The target was a serine protease from Tsukamurella, possibly a single domain of it: MIVQPAGSAAMCQLGAILARGNGADQVRYAVVGKDCAAPVGTRIQDVDHKEDTLGTVAATVTGKDGAWSAVAVRLDDGAGFMLMSPPAVVRSGDDVGVHNTGETFRVSIDARGLLLLDGFSSPFGRSGASVFSTKGRLVGISAGTGSLAVPIAELIRTFAAMPGFDGVRLL

The starting binder was a 117-residue nanobody: QVQLQESGGGLVQAGGSLRLSCAASGSSFEFNSMGWYRQAPGKQRELVAVISLYRFRYADSVKGRFTISRDNAKNTVYLQMDSLRPEDTAVYYCNAFLWDGTLTDYWGQGTQVTVSS

A model of the two together, with the target as the first chain:
């Protein structure tokens, strides 16, 4: 889904929902694209329904050597979000879809372990789109740089390495 | 061009059920969100329900009675309306937002729902 920081013209996509903790102590985070980078405390809103705020910027998530970045948004308690499908692992030569494109792309895996989506150019110029296997399982998010996408396992590992985010999992 | 076609409206007694359908055609892009609005005579159009990839939302007046769902294979959104009340009488409009480099909203022609006492 397309989101934006409140008071900004910037837009990005919400590509994944993560959780930390259990039961009443569970905290949920959206992973949104780098184009929504904003100060901690900034409200994130649904671009389709701008009165509908989702949560608050909590951190920037940065991959190794700055190869990619994304924004962690702490979601409001009690908000209606769908549970994620179990993640899938892809191999070079597999086909994937990118949300809002209606197309499939051939995957190659680069030396960094990142996904290259052959023929994909971000048609919206927006980062953070969900990438799905042909069976509809989440495999990653688009980085917003060329044809690059971040595998969901790498996203979770990098997120979990940040202070206060240990133990996050795909919801 | 994108076209939204509603169906499933009609006359029903209070306590009854209806299922609205909205089929989308004319785009190679997936819709960002799809939903339902309604307008009673002399009133403003109001949100009923919306569904996107990860989020759903309902108007407070329909929570627990209405269920929005989507069939991506048919490019169709549904509104299951249970425990209907006379106050639900309105024209129901399908709405969709398409992102193809710009964010554009589309509307169906509407389908009448009438709930009799």
């Amino acid at each position: 889904m397309i989101v934006q920081p409140a008071g900004s013209a910037a837009m990005c996509q919400l590509g994944a929902i993560l959780a930390r903790g259990n039961g009443a102590d569970q905290v949920r985070y959206a992973v949104v694209g780098k184009d929504c980078a904003a100060p901690v405390g900034t409200r994130i809103q649904d671009v389709d329904h701008k009165e509908d705020t989702l949560g608050t910027v909590a951190a920037t998530v940065t991959g190794k050597d700055g190869a990619w970045s994304a924004v962690a948004v702490r979601l409001d308690d009690g908000a209606g979000f769908m549970l994620m499908s179990p993640p899938a692992v892809v191999r070079s030569g597999d086909d994937v879809g990118v949300h809002n494109t209606g197309e499939t792309f051939r995957v190659s895996i680069d030396a960094r372990g990142l996904l290259l989506l052959d023929g994909f150019s971000s048609p919206f110029g927006r980062s953070g789109a969900s990438v799905f296997s042909t069976k509809g399982r989440l495999v990653g998010i688009s980085a917003g740089t060329g044809s690059l996408a971040v595998p969901i396992a790498e996203l979770i590992r990098t997120f979990a390495a940040m202070p206060g985010f240990d133990g996050v999992r795909l919801l | 061009q994108v076209q939204l076609q509603e169906s499933g409206g009609g006359l029903v007694q209070a306590g009854g059920s209806l299922r609205l359908s909205c089929a989308a055609s004319g785009s190679s892009f997936e819709f960002n969100s799809m939903g339902w609005y309604r307008q009673a005579p002399g009133k403003q159009r109001e949100l009923v329900a919306v569904i996107s990839l990860y989020r759903f939302r309902y108007a407070d007046s329909v929570k627990g009675r209405f269920t929005i769902s989507r069939d991506n294979a048919k490019n169709t959104v549904y509104l299951q309306m249970d425990s209907l009340r006379p106050e639900d009488t309105a024209v129901y409009y399908c709405n969709a937002f398409l992102w193809d480099g710009t964010l554009t909203d589309y509307w169906g022609q509407g389908t009448q729902v009438t709930v009799s006492s």

The site combined hydrophobic target residues such as Met1, Leu14, Ile17, Phe81 and Met82, an acidic stretch containing Asp46, Asp48 and Asp52, and a polar loop at His99 and Asn100. Numbering runs sequentially along each chain and follows no antibody scheme. All structures and binding outcomes here were computed, and none was tested experimentally.

Each variant carried several binder substitutions and was compared with the incumbent, the best design up to that point.

The first variant changed phenylalanine 31 to leucine, asparagine 32 to tyrosine and tryptophan 99 to valine, and ranked far lower. It had no reliable pose. In the starting design, the binder's Asn32 hydrogen-bonded to the target's Asp48 and Ile2 backbone, while Trp99 lay against target Ile2, Met11, Phe124 and Arg126, a surface valine probably could not span.

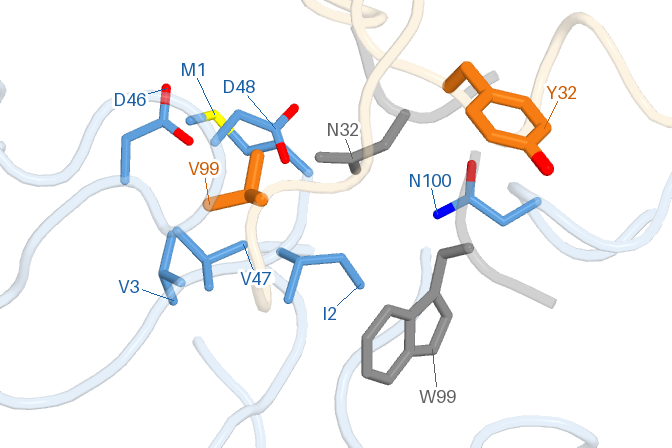
Binder Trp99 to valine and Asn32 to tyrosine, overlaid on the earlier pose near target Met1, Ile2 and Asp48, with old side chains gray, new ones orange and target residues blue. Only one of the repeated predictions is pictured each time, with dashes for its possible hydrogen bonds; only those that persist from model to model count as bonds in the text.

Phenylalanine 31 to asparagine, serine 52 to leucine and tryptophan 99 to tyrosine were predicted to destabilize the complex severely. The binder's small Ser52 had touched target Met1, so leucine may have crowded it, though the uncertain pose left this unconfirmed.

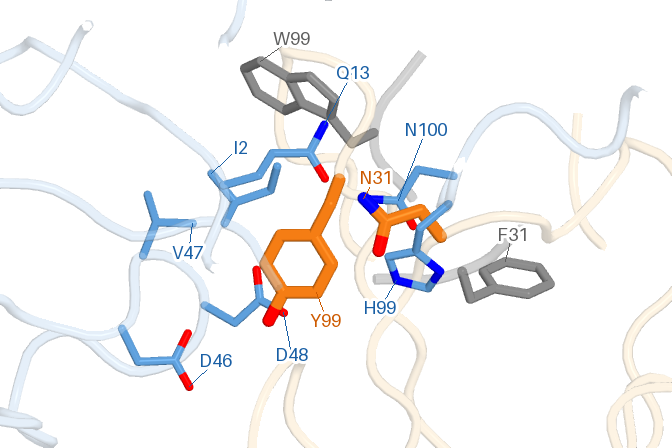
Binder Trp99 to tyrosine and Phe31 to asparagine, overlaid on the earlier pose near target Ile2, His99 and Asn100.

With arginine 55 to tyrosine, arginine 57 to asparagine and phenylalanine 97 to leucine, the modelled interaction got much weaker. No dependable pose emerged. Both arginines had formed salt bridges with target Asp52, which neutral replacements could not reproduce.

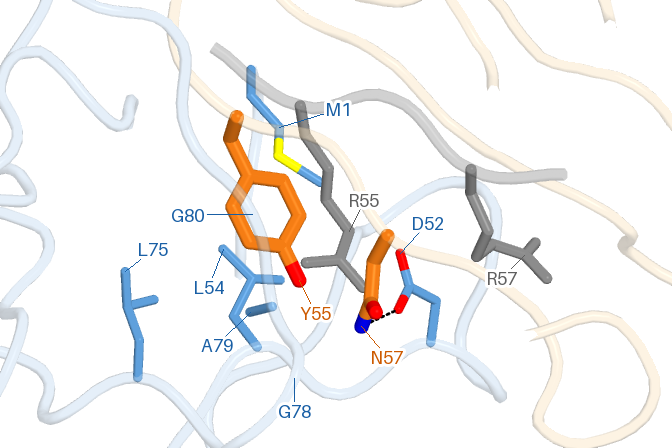
Binder Arg55 to tyrosine and Arg57 to asparagine, with target Met1, Asp52 and Leu54.

Phenylalanine 56 to leucine, arginine 57 to leucine and leucine 103 to phenylalanine ranked lower. The binder's Leu56 kept the backbone hydrogen bond to target Gly80 but lost the ring's packing against Gly80 and Phe81. Its Leu57 gave up salt bridges to target Glu51 and Asp52. Phe103 traded target Val47 for Ile2 and Met11, apparently without making up the difference.

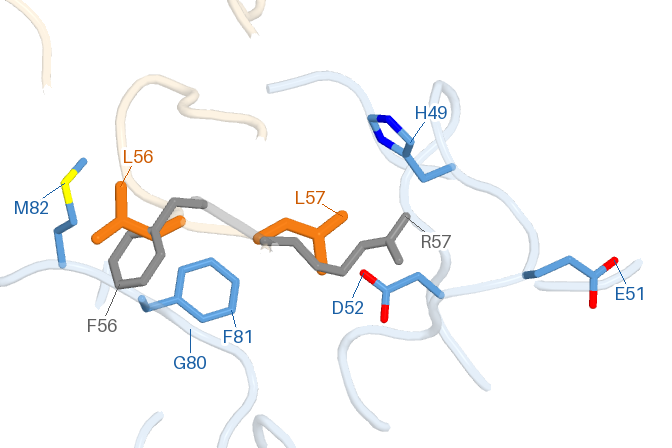
Binder Phe56 and Arg57 each changed to leucine, with target Asp52, Gly80, Phe81 and Met82.

Next came glutamate 30 to tryptophan, leucine 53 to methionine and aspartate 100 to glutamate, predicted to weaken binding greatly. Placement was uncertain. The binder's Glu30 had hydrogen-bonded to target His99 and the Asn100 backbone, a role poorly suited to a bulky indole.

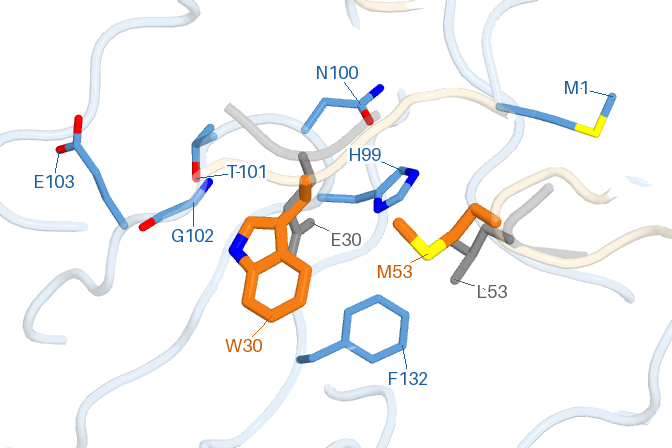
Binder Glu30 to tryptophan and Leu53 to methionine, overlaid on the earlier pose near target His99, Asn100 and Phe132.

A variant with serine 33 to arginine, serine 52 to valine and phenylalanine 56 to valine ranked far lower. It could not be placed reliably. Both serines had contacted the target, at Asp48 and Met1 respectively, and larger replacements may not have fitted.

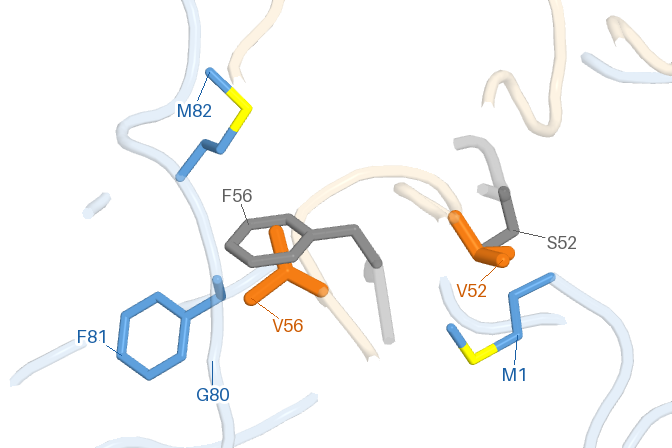
Binder Phe56 and Ser52 each changed to valine, with target Met1, Gly80, Phe81 and Met82.

The modelled interaction became far weaker with serine 28 to asparagine, asparagine 32 to isoleucine and serine 52 to tyrosine. The pose was unresolved, but isoleucine lacks the amide with which the binder's Asn32 had bonded to the target, and tyrosine added bulk beside target Met1.

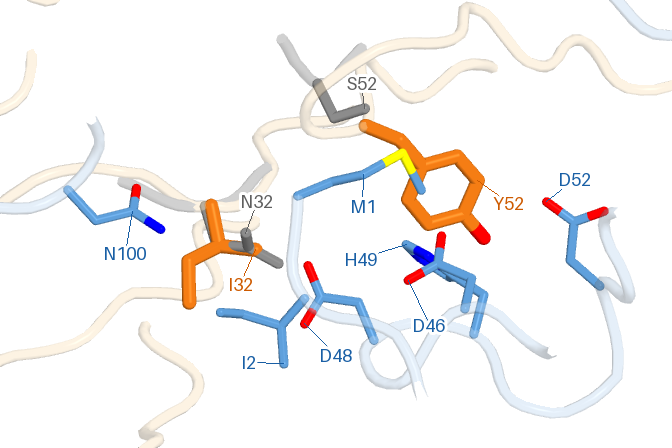
Binder Asn32 to isoleucine and Ser52 to tyrosine, overlaid on the earlier pose near target Met1, Ile2 and Asp48.

Glutamate 30 to glutamine, serine 33 to arginine and arginine 55 to threonine were predicted to destabilize the complex sharply. Again there was no trustworthy pose. Threonine was probably too short to cover target Met1, Leu54 and Phe81 as the binder's Arg55 had.

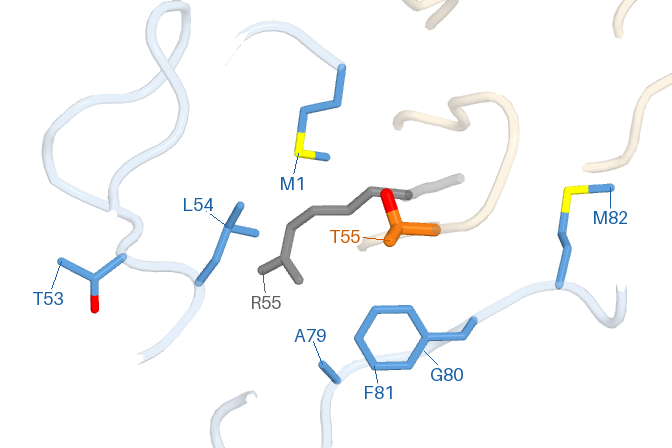
Binder Arg55 to threonine, with target Met1, Leu54 and Phe81.

Serine 28 to asparagine, tyrosine 54 to valine and phenylalanine 97 to lysine left the ranking about level. The binder's Val54 lost hydrogen bonds to target Gly15 and Ser130 but retained the backbone bond to Met82 and contact with Leu14 and Met84. Its Lys97 formed a salt bridge with target Asp48, perhaps offsetting those losses, while Asn28 remained peripheral. The starting design stayed the incumbent.

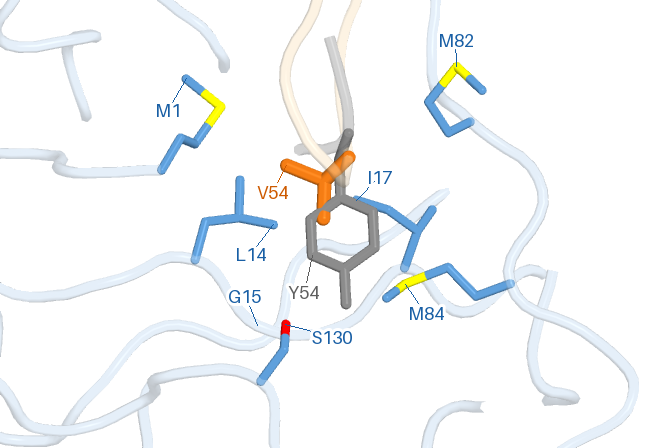
Binder Tyr54 to valine, with target Leu14, Gly15, Met82, Met84 and Ser130.

Glutamate 30 to aspartate, tyrosine 54 to methionine and aspartate 105 to histidine were predicted to strengthen binding. The binder's Asp30 preserved the hydrogen bonds to target His99 and Asn100 and rested more closely on His99. Its flexible Met54 settled against target Gly15, Ala16 and Met84. His105 replaced an acid that had no steady contact and hydrogen-bonded to target Asp48, possibly also easing charge repulsion, although the binder's Asn32 and Ser33 lost their bonds to that residue. All three substitutions were carried forward.

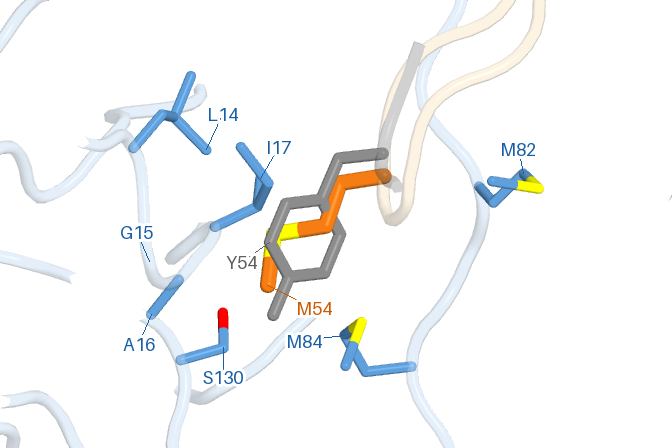
Binder Tyr54 to methionine, with target Gly15, Ala16, Met82 and Met84.

Against this new incumbent, leucine 53 to phenylalanine, tryptophan 99 to phenylalanine and aspartate 100 to tryptophan ranked far lower. No credible pose was found. The binder's Trp99 and Asp100 had been making little contact, so the cause was unclear, though a ring at position 53 may have crowded target His99 and Phe132.

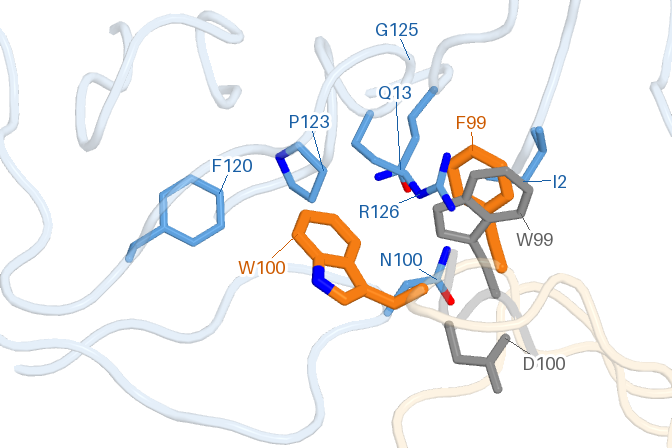
Binder Trp99 to phenylalanine and Asp100 to tryptophan, with target Ile2, Asn100 and Arg126.

Arginine 55 to asparagine, phenylalanine 56 to tyrosine and aspartate 100 to phenylalanine made the modelled interaction much weaker. The binder's position was uncertain. Asparagine offered neither arginine's charge for target Asp52 nor its reach toward Met1 and Leu54.

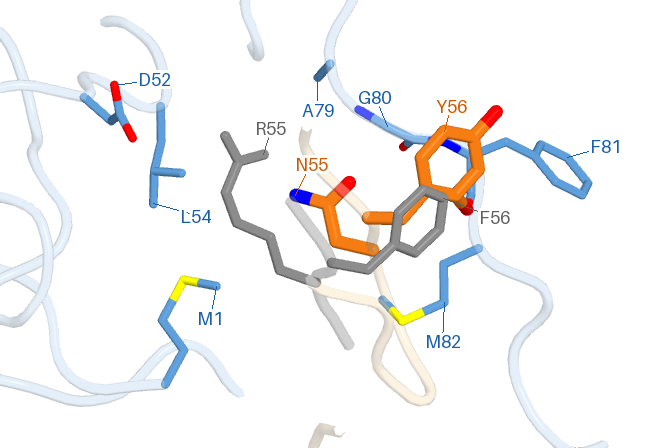
Binder Arg55 to asparagine and Phe56 to tyrosine, with target Asp52, Leu54, Phe81 and Met82.

Asparagine 32 to aspartate, leucine 53 to isoleucine and methionine 54 to leucine were predicted to weaken binding substantially. The binder's Ile53 and Leu54 occupied roughly their predecessors' places. However, its Asp32 lost the side-chain hydrogen bond to target Asn100, and nearby Asp30 lost its bonds to target His99 and Asn100. The added negative charge may have disturbed this polar network.

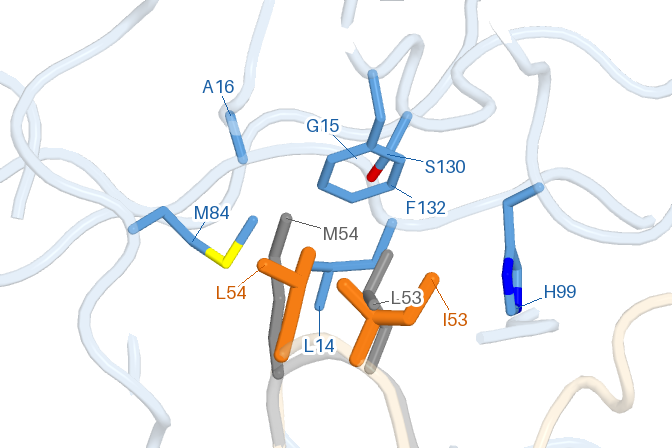
Binder Met54 to leucine and Leu53 to isoleucine, with target Leu14, Met84, His99 and Phe132.

The ranking dropped far below the incumbent's with phenylalanine 31 to glycine, asparagine 32 to arginine and aspartate 100 to glutamate. With no firm pose, one can only suspect that glycine loosened CDR1 or that arginine could not bridge target Ile2 and Asn100 as asparagine had.

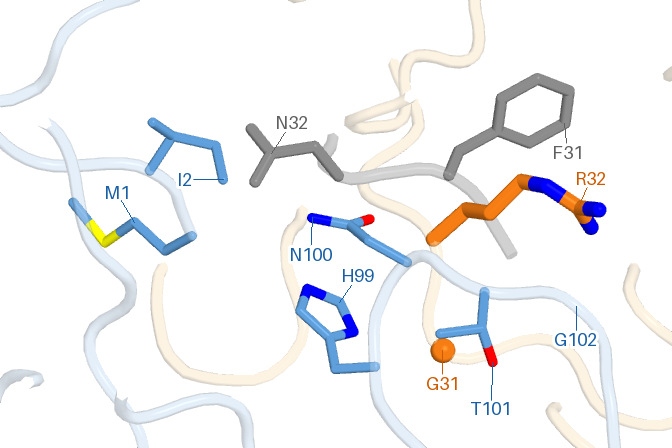
Binder Asn32 to arginine and Phe31 to glycine, with target Ile2, His99 and Asn100.

Arginine 55 to glutamate, arginine 57 to phenylalanine and leucine 103 to isoleucine were predicted to destabilize the complex greatly. The pose was unreliable, but the binder lost both arginines that had paired with target Asp52, and the glutamate may have repelled it.

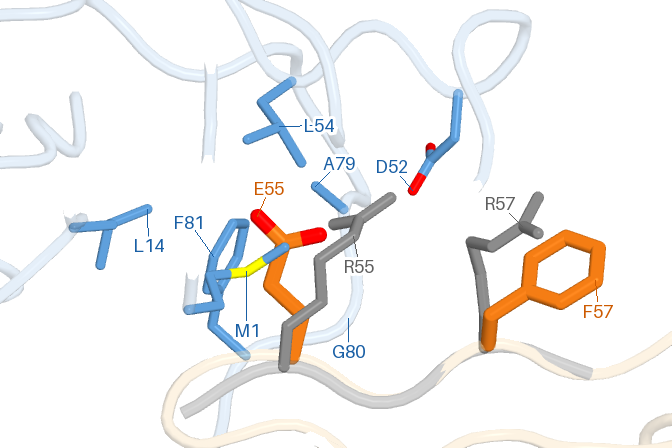
Binder Arg55 to glutamate and Arg57 to phenylalanine, overlaid on the earlier pose near target Asp52, Leu54 and Phe81.

Leucine 53 to isoleucine, arginine 55 to tyrosine and phenylalanine 97 to lysine ranked higher. The binder's Ile53 kept contact with target His99 and Phe132. Its Tyr55 gave up the salt bridge to target Asp52 but lay against Met1 and Leu54, while Lys97 gained a salt bridge to target Asp48. Each substitution had appeared earlier in a level or much lower-ranked variant, so context evidently mattered; unlike the earlier Tyr55 variant, this one retained the binder's Arg57. It became the incumbent.

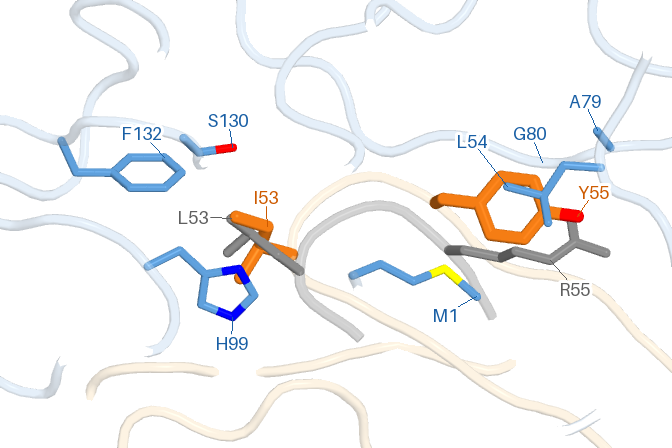
Binder Arg55 to tyrosine and Leu53 to isoleucine, with target Met1, Leu54, His99 and Phe132.

With isoleucine 51 to alanine, arginine 57 to tyrosine and aspartate 100 to glutamate, the modelled interaction got stronger. The binder's Tyr57 exchanged salt bridges to target Asp46 and Asp52 for packing against both and a hydrogen bond to Asp46. Its Ala51 lost touch with target Met82, and Glu100 made no steady contact. Meanwhile the binder's Tyr55 reached target Ile17 and hydrogen-bonded to the Leu54 backbone, so a better CDR2 fit may have outweighed the lost charge. These substitutions were kept.

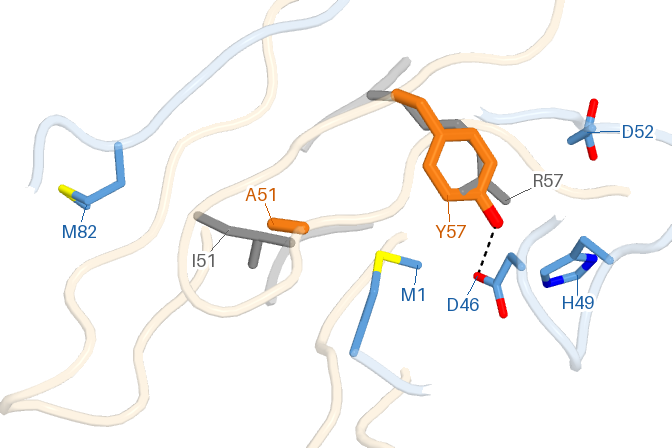
Binder Arg57 to tyrosine and Ile51 to alanine, with target Asp46, Asp52 and Met82.

That variant was the best overall and ranked far higher than the start, with a confidently predicted interface: QVQLQESGGGLVQAGGSLRLSCAASGSSFDFNSMGWYRQAPGKQRELVAVASIMYFYYADSVKGRFTISRDNAKNTVYLQMDSLRPEDTAVYYCNAKLWEGTLTHYWGQGTQVTVSS

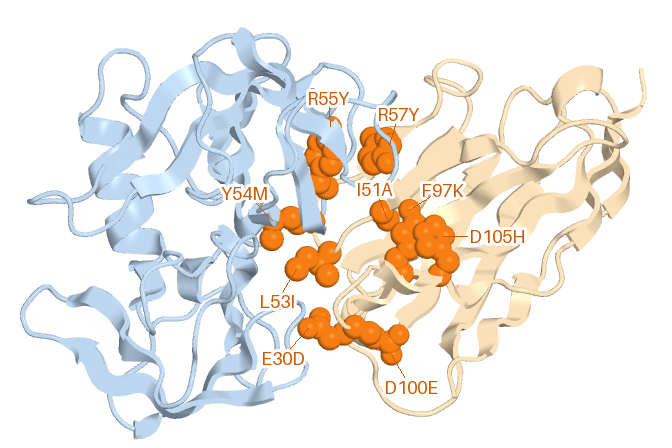
The final complex, with the target pale blue, the binder pale orange and side chains that differ from the start shown as orange spheres.

The predictions favored a hydrophobic and aromatic CDR2. The binder's Ile53 met target His99 and Phe132, Met54 covered target Leu14 to Ile17 and Met84, and Tyr55 nestled among target Met1, Ile17, Leu54 and Phe81. Binder positions 54 and 56 anchored this stretch through backbone hydrogen bonds to target Met82 and Gly80, with phenylalanine preferred at 56.

Around that core, they favored complementary polar groups on the binder: Asp30 and Asn32 for target His99, Asn100 and the Ile2 backbone, Tyr37 for target His49, Tyr57 for target Asp46, and Lys97 and His105 for target Asp48.

They disfavored variants that enlarged the binder's Ser33 or Ser52, replaced its Phe31, Asn32, Phe56 or Trp99, or put a short or acidic side chain at position 55. Since no substitution was tested alone, these preferences rest on combinations.